# Side-chain replacements in a minibinder against a Bacillus helix-turn-helix protein

Target sequence: MLNVEIGQCHIPKLLKEKNWTQADLARATGLTPQTIFQIINQPVDIRIKTAAKIATAIGCRIDDLFEFRIRH

Starting binder sequence: SMELELAMSRIREVMSMLEEGKSDEEIHAQLYKTGKAVLKAMHSVPAAKKLRKLAKKLAKLASKKGSESVMLRAENAVQYIEGKLKAAAAQ

In silico complex, binder last:
Amino acid sequence: MLNVEIGQCHIPKLLKEKNWTQADLARATGLTPQTIFQIINQPVDIRIKTAAKIATAIGCRIDDLFEFRIRH
Amino acid sequence: SMELELAMSRIREVMSMLEEGKSDEEIHAQLYKTGKAVLKAMHSVPAAKKLRKLAKKLAKLASKKGSESVMLRAENAVQYIEGKLKAAAAQ
């Protein structure tokens, strides 16, 4: 069975490179601080539209946000 | 509370893994458990202050050990907790 796991979240690194805080991301995306914390710190199913908002606000691609791991 | 004790214990476990020289990949699963526990434990101002203090300590240790990913995760958690404390103080 193919299992896709979310590896490390790169959002904190991307924010640091942009000189943004988590609050700046919340303001730019309209997401709550709790939602952003959950995305960064929990293996949650993230909607593609939400991922697109975050990537657009930061200025990166959706696939830059996370490492994906595939297990067989 | 049990939630606060669990969250603090999980932060301390990440610190122990850093001291042992575990890789960032080995620590990753523990970081997810820790984030979940922190959210459940954020039920009061005193709990948030304790979690902030320990998260700051984790960020310092991660920086010292050269784990940028753990340091950045801990700093993001501190920012989140500080935001919650600021909102609570404004009420």

The target is a helix-turn-helix domain-containing protein from Bacillus, or possibly one domain of it. Its helices offer a packing surface at Pro33 and Phe37, along with polar Gln22, Gln34, Gln38 and Asn41 and positively charged Lys13 and Lys16. Its strands contribute Gly7, Gln8, Glu67 and Arg69. The 91-residue binder meets this site with its second and fourth helices.

All structures and outcomes here are computed, and none has been confirmed by experiment. Each variant is made from, and compared with, the incumbent, the best design so far. Below, residues belong to the binder unless marked as the target's.

Variant 1. Isoleucine goes in place of Val38, which rests against target Phe37 from helix 2, and asparagine in place of Ser69, which grazes target Gln8 from helix 4. The outcome is a predicted gain in binding. Ile38 keeps the ring contact, Asn69 hydrogen-bonds to target Gln8, and Arg73 now meets target Ile40. A larger hydrophobic group and a longer polar reach may both help, though neither is tested alone. Both replacements are carried forward.

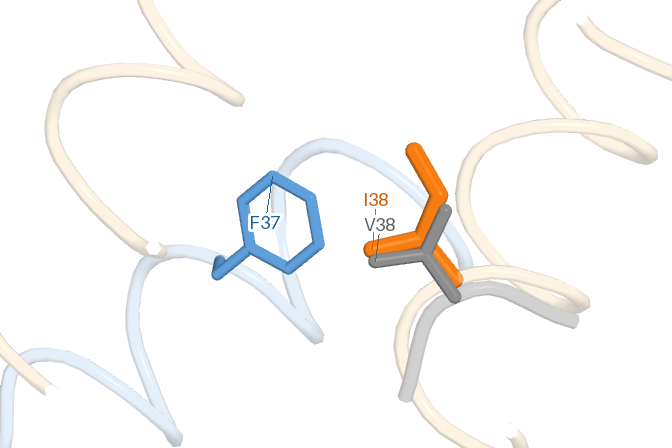
Isoleucine in place of Val38 beside target Phe37, with the old side chain gray, the new one orange and the target blue. These views use one predicted model apiece and draw its polar contacts as dashes; the text follows the consensus of the predictions, so the two can differ.

Variant 2. Helix 4 takes isoleucine in place of Ala77, which touches target Phe37, and serine in place of Gln79, which lies against target Thr21 and hydrogen-bonds to the backbone of target Gln22. This form is predicted to grip the target less tightly. Ile77 still meets the ring, but Ser79 hardly reaches either partner. Serine is probably too short, although the added bulk at position 77 may also cost something.

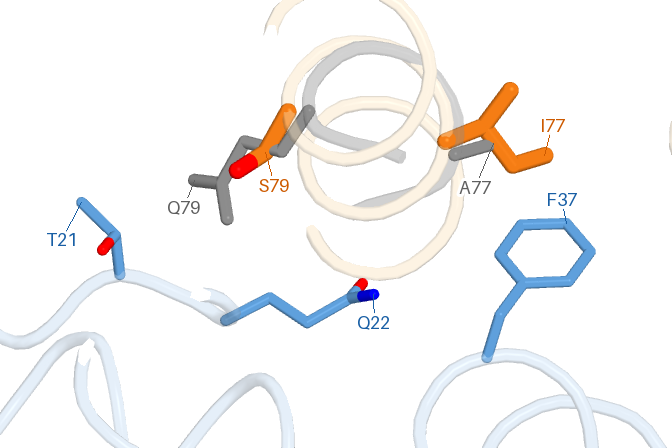
Serine in place of Gln79 and isoleucine in place of Ala77, with target Thr21, Gln22 and Phe37.

Variant 3. Aspartate goes in place of Glu25, arginine in place of Leu39 and isoleucine in place of Ala77. Glu25 forms a salt bridge with target Arg69 near target Glu67; Leu39 and Ala77 both contact target Phe37, and Leu39 also meets target Gln38. In predicted binding, this is a large step backward. No reliable bound arrangement emerges, so contacts cannot explain it, but a charge beside the target's nonpolar ring is a plausible cause.

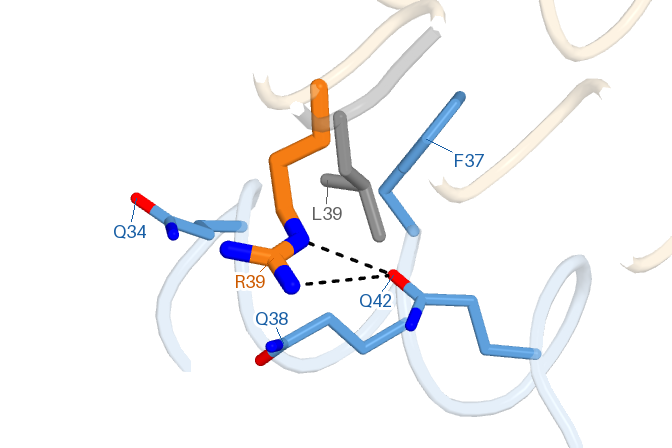
Arginine in place of Leu39, with target Gln34, Phe37, Gln38 and Gln42.

Variant 4. Alanine goes in place of Gly35, which skims target Phe37 and Asn41 from helix 2, and phenylalanine in place of Tyr80, which covers target Pro33, Gln34 and Phe37 from helix 4. The outcome is no real change in predicted binding, and the incumbent stays. Ala35 sits more closely against its neighbours, and Phe80 keeps the tyrosine's packing partners. This suggests that the hydroxyl is dispensable, unless the two replacements offset each other.

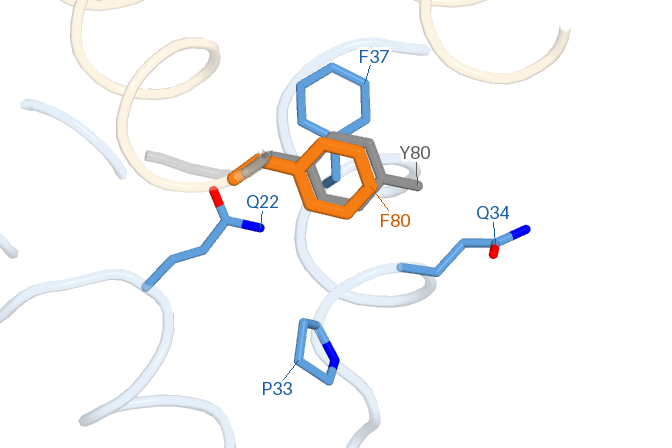
Phenylalanine in place of Tyr80, with target Gln22, Pro33, Gln34 and Phe37.

Variant 5. This variant has phenylalanine in place of Ile38, tyrosine in place of Asn69 and tryptophan in place of Tyr80. Ile38 and Tyr80 both touch target Phe37, while Asn69 bonds to target Gln8. This form is expected to grip far less tightly, and it cannot be placed on the target with confidence. Every replacement adds bulk, so crowding is a reasonable guess.

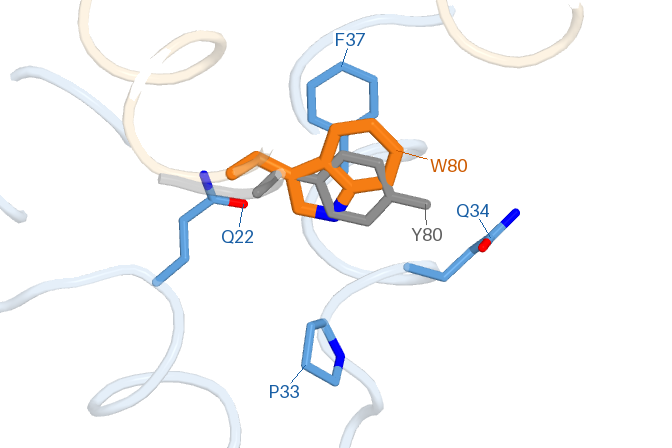
Tryptophan in place of Tyr80, with target Pro33, Gln34 and Phe37.

Variant 6. Glutamate goes in place of Asp24, asparagine in place of Tyr32 and glutamine in place of Tyr80. Asp24 brushes target Gln8, Tyr32 hydrogen-bonds to the target backbone at Gly7 and Cys9, and Tyr80 covers the patch around target Phe37. In modelled binding, the variant falls far behind the incumbent. Its contacts are uncertain. Exchanging aromatic rings for small amides presumably sacrifices packing, but the loss cannot be assigned to one position.

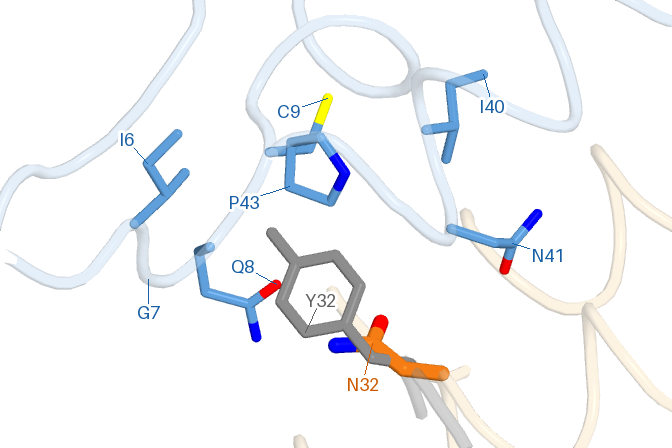
Asparagine in place of Tyr32, with target Gly7, Cys9, Asn41 and Pro43.

Variant 7. Aspartate goes in place of Glu25, the partner of target Arg69, and methionine in place of Tyr80, which lies over target Pro33, Gln34 and Phe37. The outcome is a large predicted loss of binding, with no dependable structure of the complex. Flexible methionine may be a poor substitute for a flat ring, although this variant alone does not clear the shorter acid.

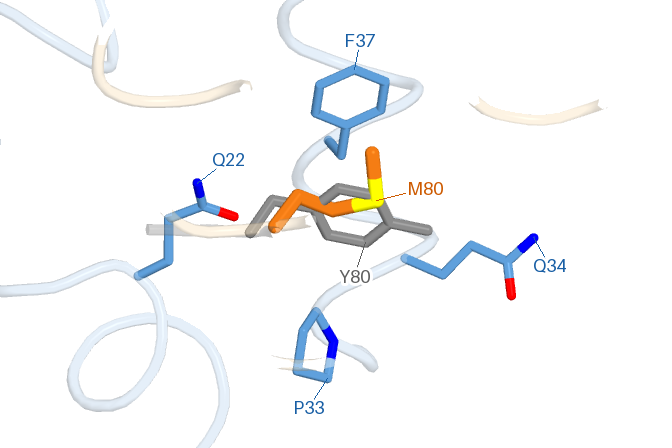
Methionine in place of Tyr80, with target Pro33, Gln34 and Phe37.

Variant 8. The only replacement is asparagine in place of Lys36, which leans from helix 2 onto Gln42 in a target loop. This form is predicted to grip about as tightly, and is not kept. Asn36 makes only glancing contact with target Asn41 and Gln42, while Arg73 picks up target Pro12. The lysine's contact appears to contribute little.

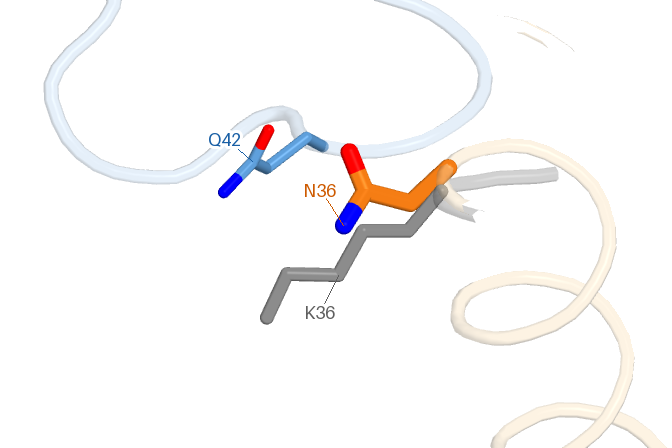
Asparagine in place of Lys36, with target Gln42.

Variant 9. Tyrosine goes in place of Lys36, phenylalanine in place of Leu39 and arginine in place of Tyr80. Lys36 touches target Gln42, and the other two share target Phe37. In predicted binding, this is a long step backward. Without a trustworthy complex the cause stays open: Arg80 brings charge to a largely nonpolar patch, and the new rings may fit poorly.

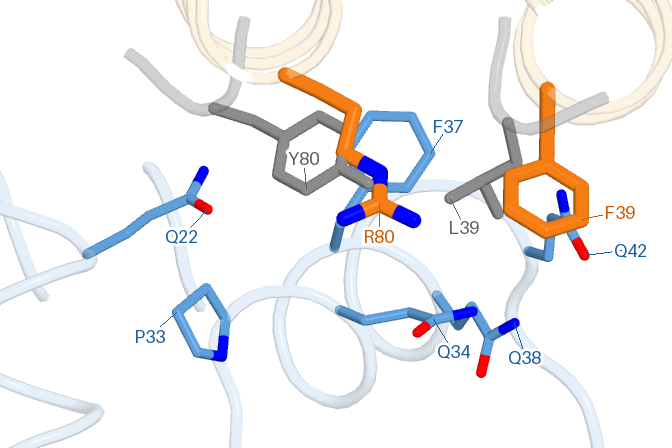
Arginine in place of Tyr80 and phenylalanine in place of Leu39, with target Pro33, Gln34, Phe37 and Gln38.

Variant 10. This variant has asparagine in place of Asp24, lysine in place of Glu75 and asparagine in place of Gln79. Asp24 lies at the edge of target Gln8, Glu75 forms a salt bridge with target Lys16, and Gln79 reaches target Thr21 and Gln22. The outcome is a large loss of computed binding, and the binder's placement is unresolved. Lys75 would turn an attraction into a repulsion, and Asn79 may fall short of the target backbone, as serine does.

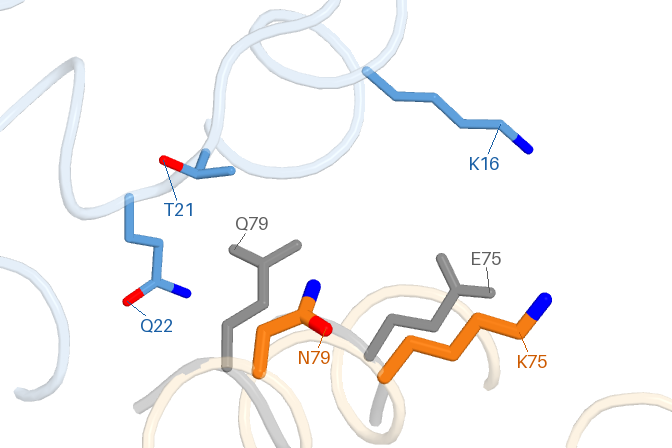
Asparagine in place of Gln79 and lysine in place of Glu75, with target Lys16, Thr21 and Gln22.

Variant 11. Glutamate goes in place of Lys36, lysine in place of Ile38 and phenylalanine in place of Leu72. Lys36 meets target Gln42, Ile38 meets target Phe37, and Leu72 lies along target Lys13 and Lys16. This form is predicted to hold the target far more weakly. No contacts can be read reliably, though placing a charged lysine against the target's ring would probably carry a desolvation cost.

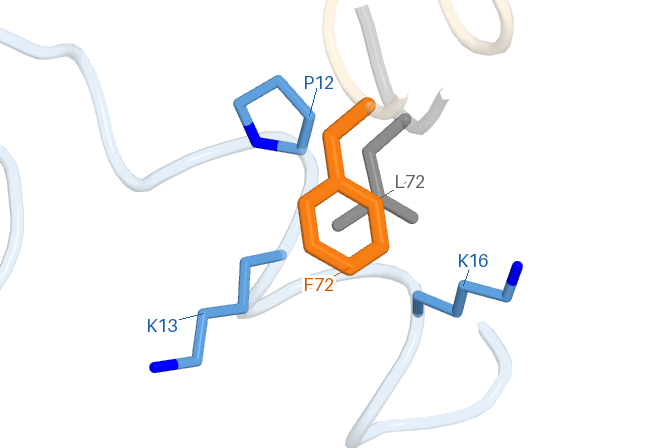
Phenylalanine in place of Leu72, with target Pro12, Lys13 and Lys16.

Variant 12. Aspartate goes in place of Glu25, serine in place of Tyr32 and glutamate in place of Lys84. Glu25 pairs with target Arg69, Tyr32 spans target Gly7, Cys9, Asn41 and Pro43, and Lys84 grazes target Gln34. In predicted binding, this is an improvement over the incumbent, and all three are carried forward. Asp25 keeps the salt bridge and adds a hydrogen bond to target Gln8, Ser32 bonds to the backbone of target Asn41, and Glu84 only brushes target Pro33. Leu39 gains target Gln34, so shorter side chains may let helix 2 settle better. No replacement earns the credit alone, but tolerance at positions 25 and 32 points toward Tyr80 as the costly loss in variants 6 and 7.

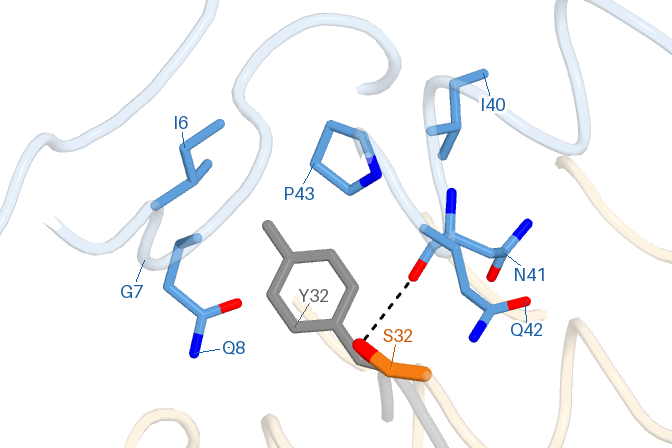
Serine in place of Tyr32, with target Gly7, Gln8, Asn41 and Pro43.

Variant 13. Glutamine goes in place of Ile38, which sits against target Phe37. The outcome is a predicted loss of binding, so isoleucine stays. Gln38 still touches the ring, but Leu39 loses target Gln34. Contact alone is apparently insufficient: a polar amide probably suits this surface less well than a branched hydrocarbon does.

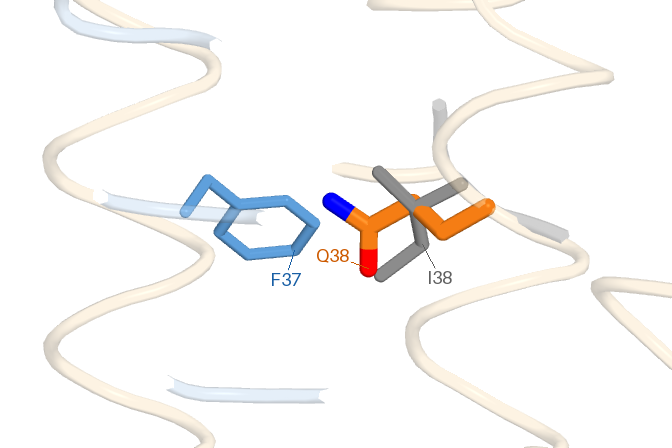
Glutamine in place of Ile38, with target Phe37.

Variant 14. Tryptophan goes in place of Gly35, arginine in place of Asn69 and serine in place of Asn76. Gly35 skims target Phe37 and Asn41, while the asparagines hydrogen-bond to target Gln8 and Gln22, respectively. This form is predicted to grip far less tightly. Trp35 presses against target Phe37 and bonds to target Asn41, but Ile38 and Ser32 lose those same interactions. Arg69 touches target Gln8 without a hydrogen bond, and Ser76 bonds to target Gln22. The large indole may displace its neighbours, and the lost bond at position 69 may add to the cost.

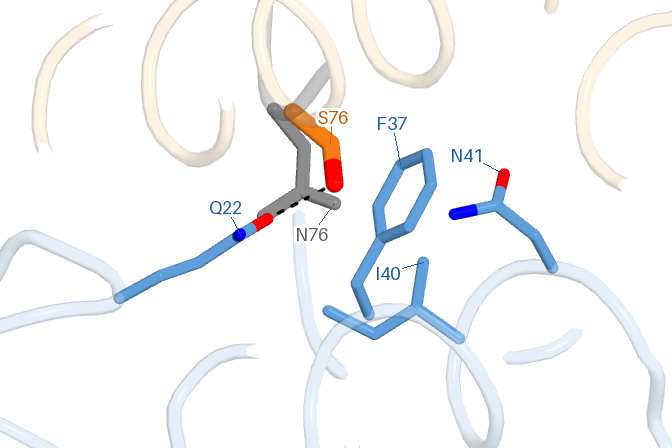
Serine in place of Asn76, with target Gln22, Phe37, Ile40 and Asn41.

Variant 15. The sole replacement is serine in place of Asn76, the helix 4 residue that hydrogen-bonds to target Gln22. In modelled binding, this improves on the incumbent, and it is kept. Ser76 engages that glutamine through both backbone and side chain, and Gln79 now rests against it too. The smaller residue probably allows a closer approach. The loss in variant 14 therefore likely comes from Trp35, Arg69 or both.

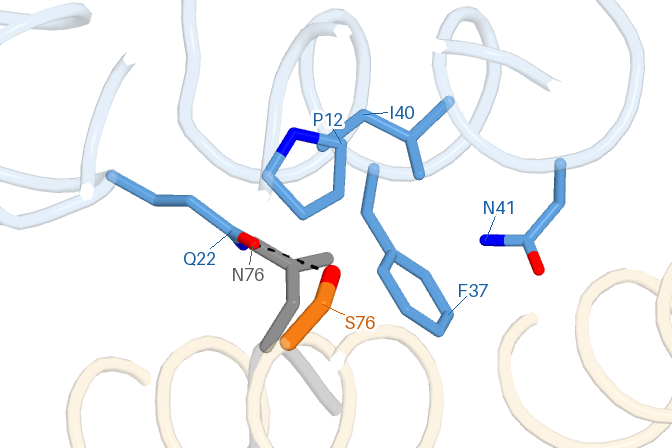
Serine in place of Asn76, with target Pro12, Gln22, Phe37, Ile40 and Asn41.

Variant 16. Tryptophan goes in place of His28, tyrosine in place of Glu75 and valine in place of Tyr80. His28 touches target Gly7 and hydrogen-bonds to target Gln8, Glu75 pairs with target Lys16, and Tyr80 covers target Pro33, Gln34 and Phe37. The outcome is a large predicted loss of binding. Trp28 keeps the packing without the bond, Tyr75 finds no lasting partner, and Val80 reaches only target Phe37, which Ile38 no longer contacts. Together these losses probably outweigh the contacts gained by Ser32, Arg73 and Ser76.

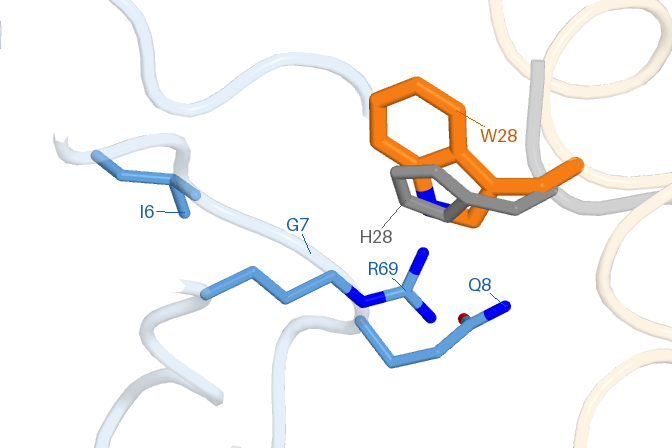
Tryptophan in place of His28, with target Ile6, Gly7, Gln8 and Arg69.

The best design overall is variant 15, which differs from the start by carrying Asp25, Ser32, Ile38, Asn69, Ser76 and Glu84. It is predicted to bind far better than the starting binder, and its interface is modelled with confidence.

Final binder sequence: SMELELAMSRIREVMSMLEEGKSDDEIHAQLSKTGKAILKAMHSVPAAKKLRKLAKKLAKLASKKGSENVMLRAESAVQYIEGELKAAAAQ

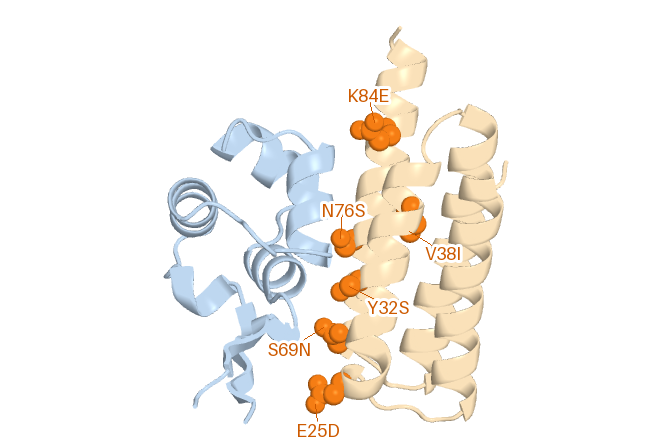
The whole final complex, with the target pale blue, the binder pale orange and the side chains that differ from the start as orange spheres.

The predictions favor a binder that surrounds target Phe37 with well-fitted nonpolar side chains: isoleucine at 38, leucine at 39, alanine at 77 and tyrosine or phenylalanine at 80, with glycine or alanine at 35. Around this core they favor polar groups of suitable reach. Ser76 and Gln79 engage target Gln22, His28 and Asn69 engage target Gln8, and Ser32 and Arg73 engage target Asn41; in the final complex Glu84 also bonds to target Gln34. Acids at 25 and 75 pair with target Arg69 and Lys16, while position 36 appears less demanding.

The predictions disfavor a polar residue at 38. On the weaker evidence of combined replacements, they also disfavor charge or much extra bulk around target Phe37, loss of the ring at 80, a shorter side chain at 79 and removal of the acid facing target Lys16.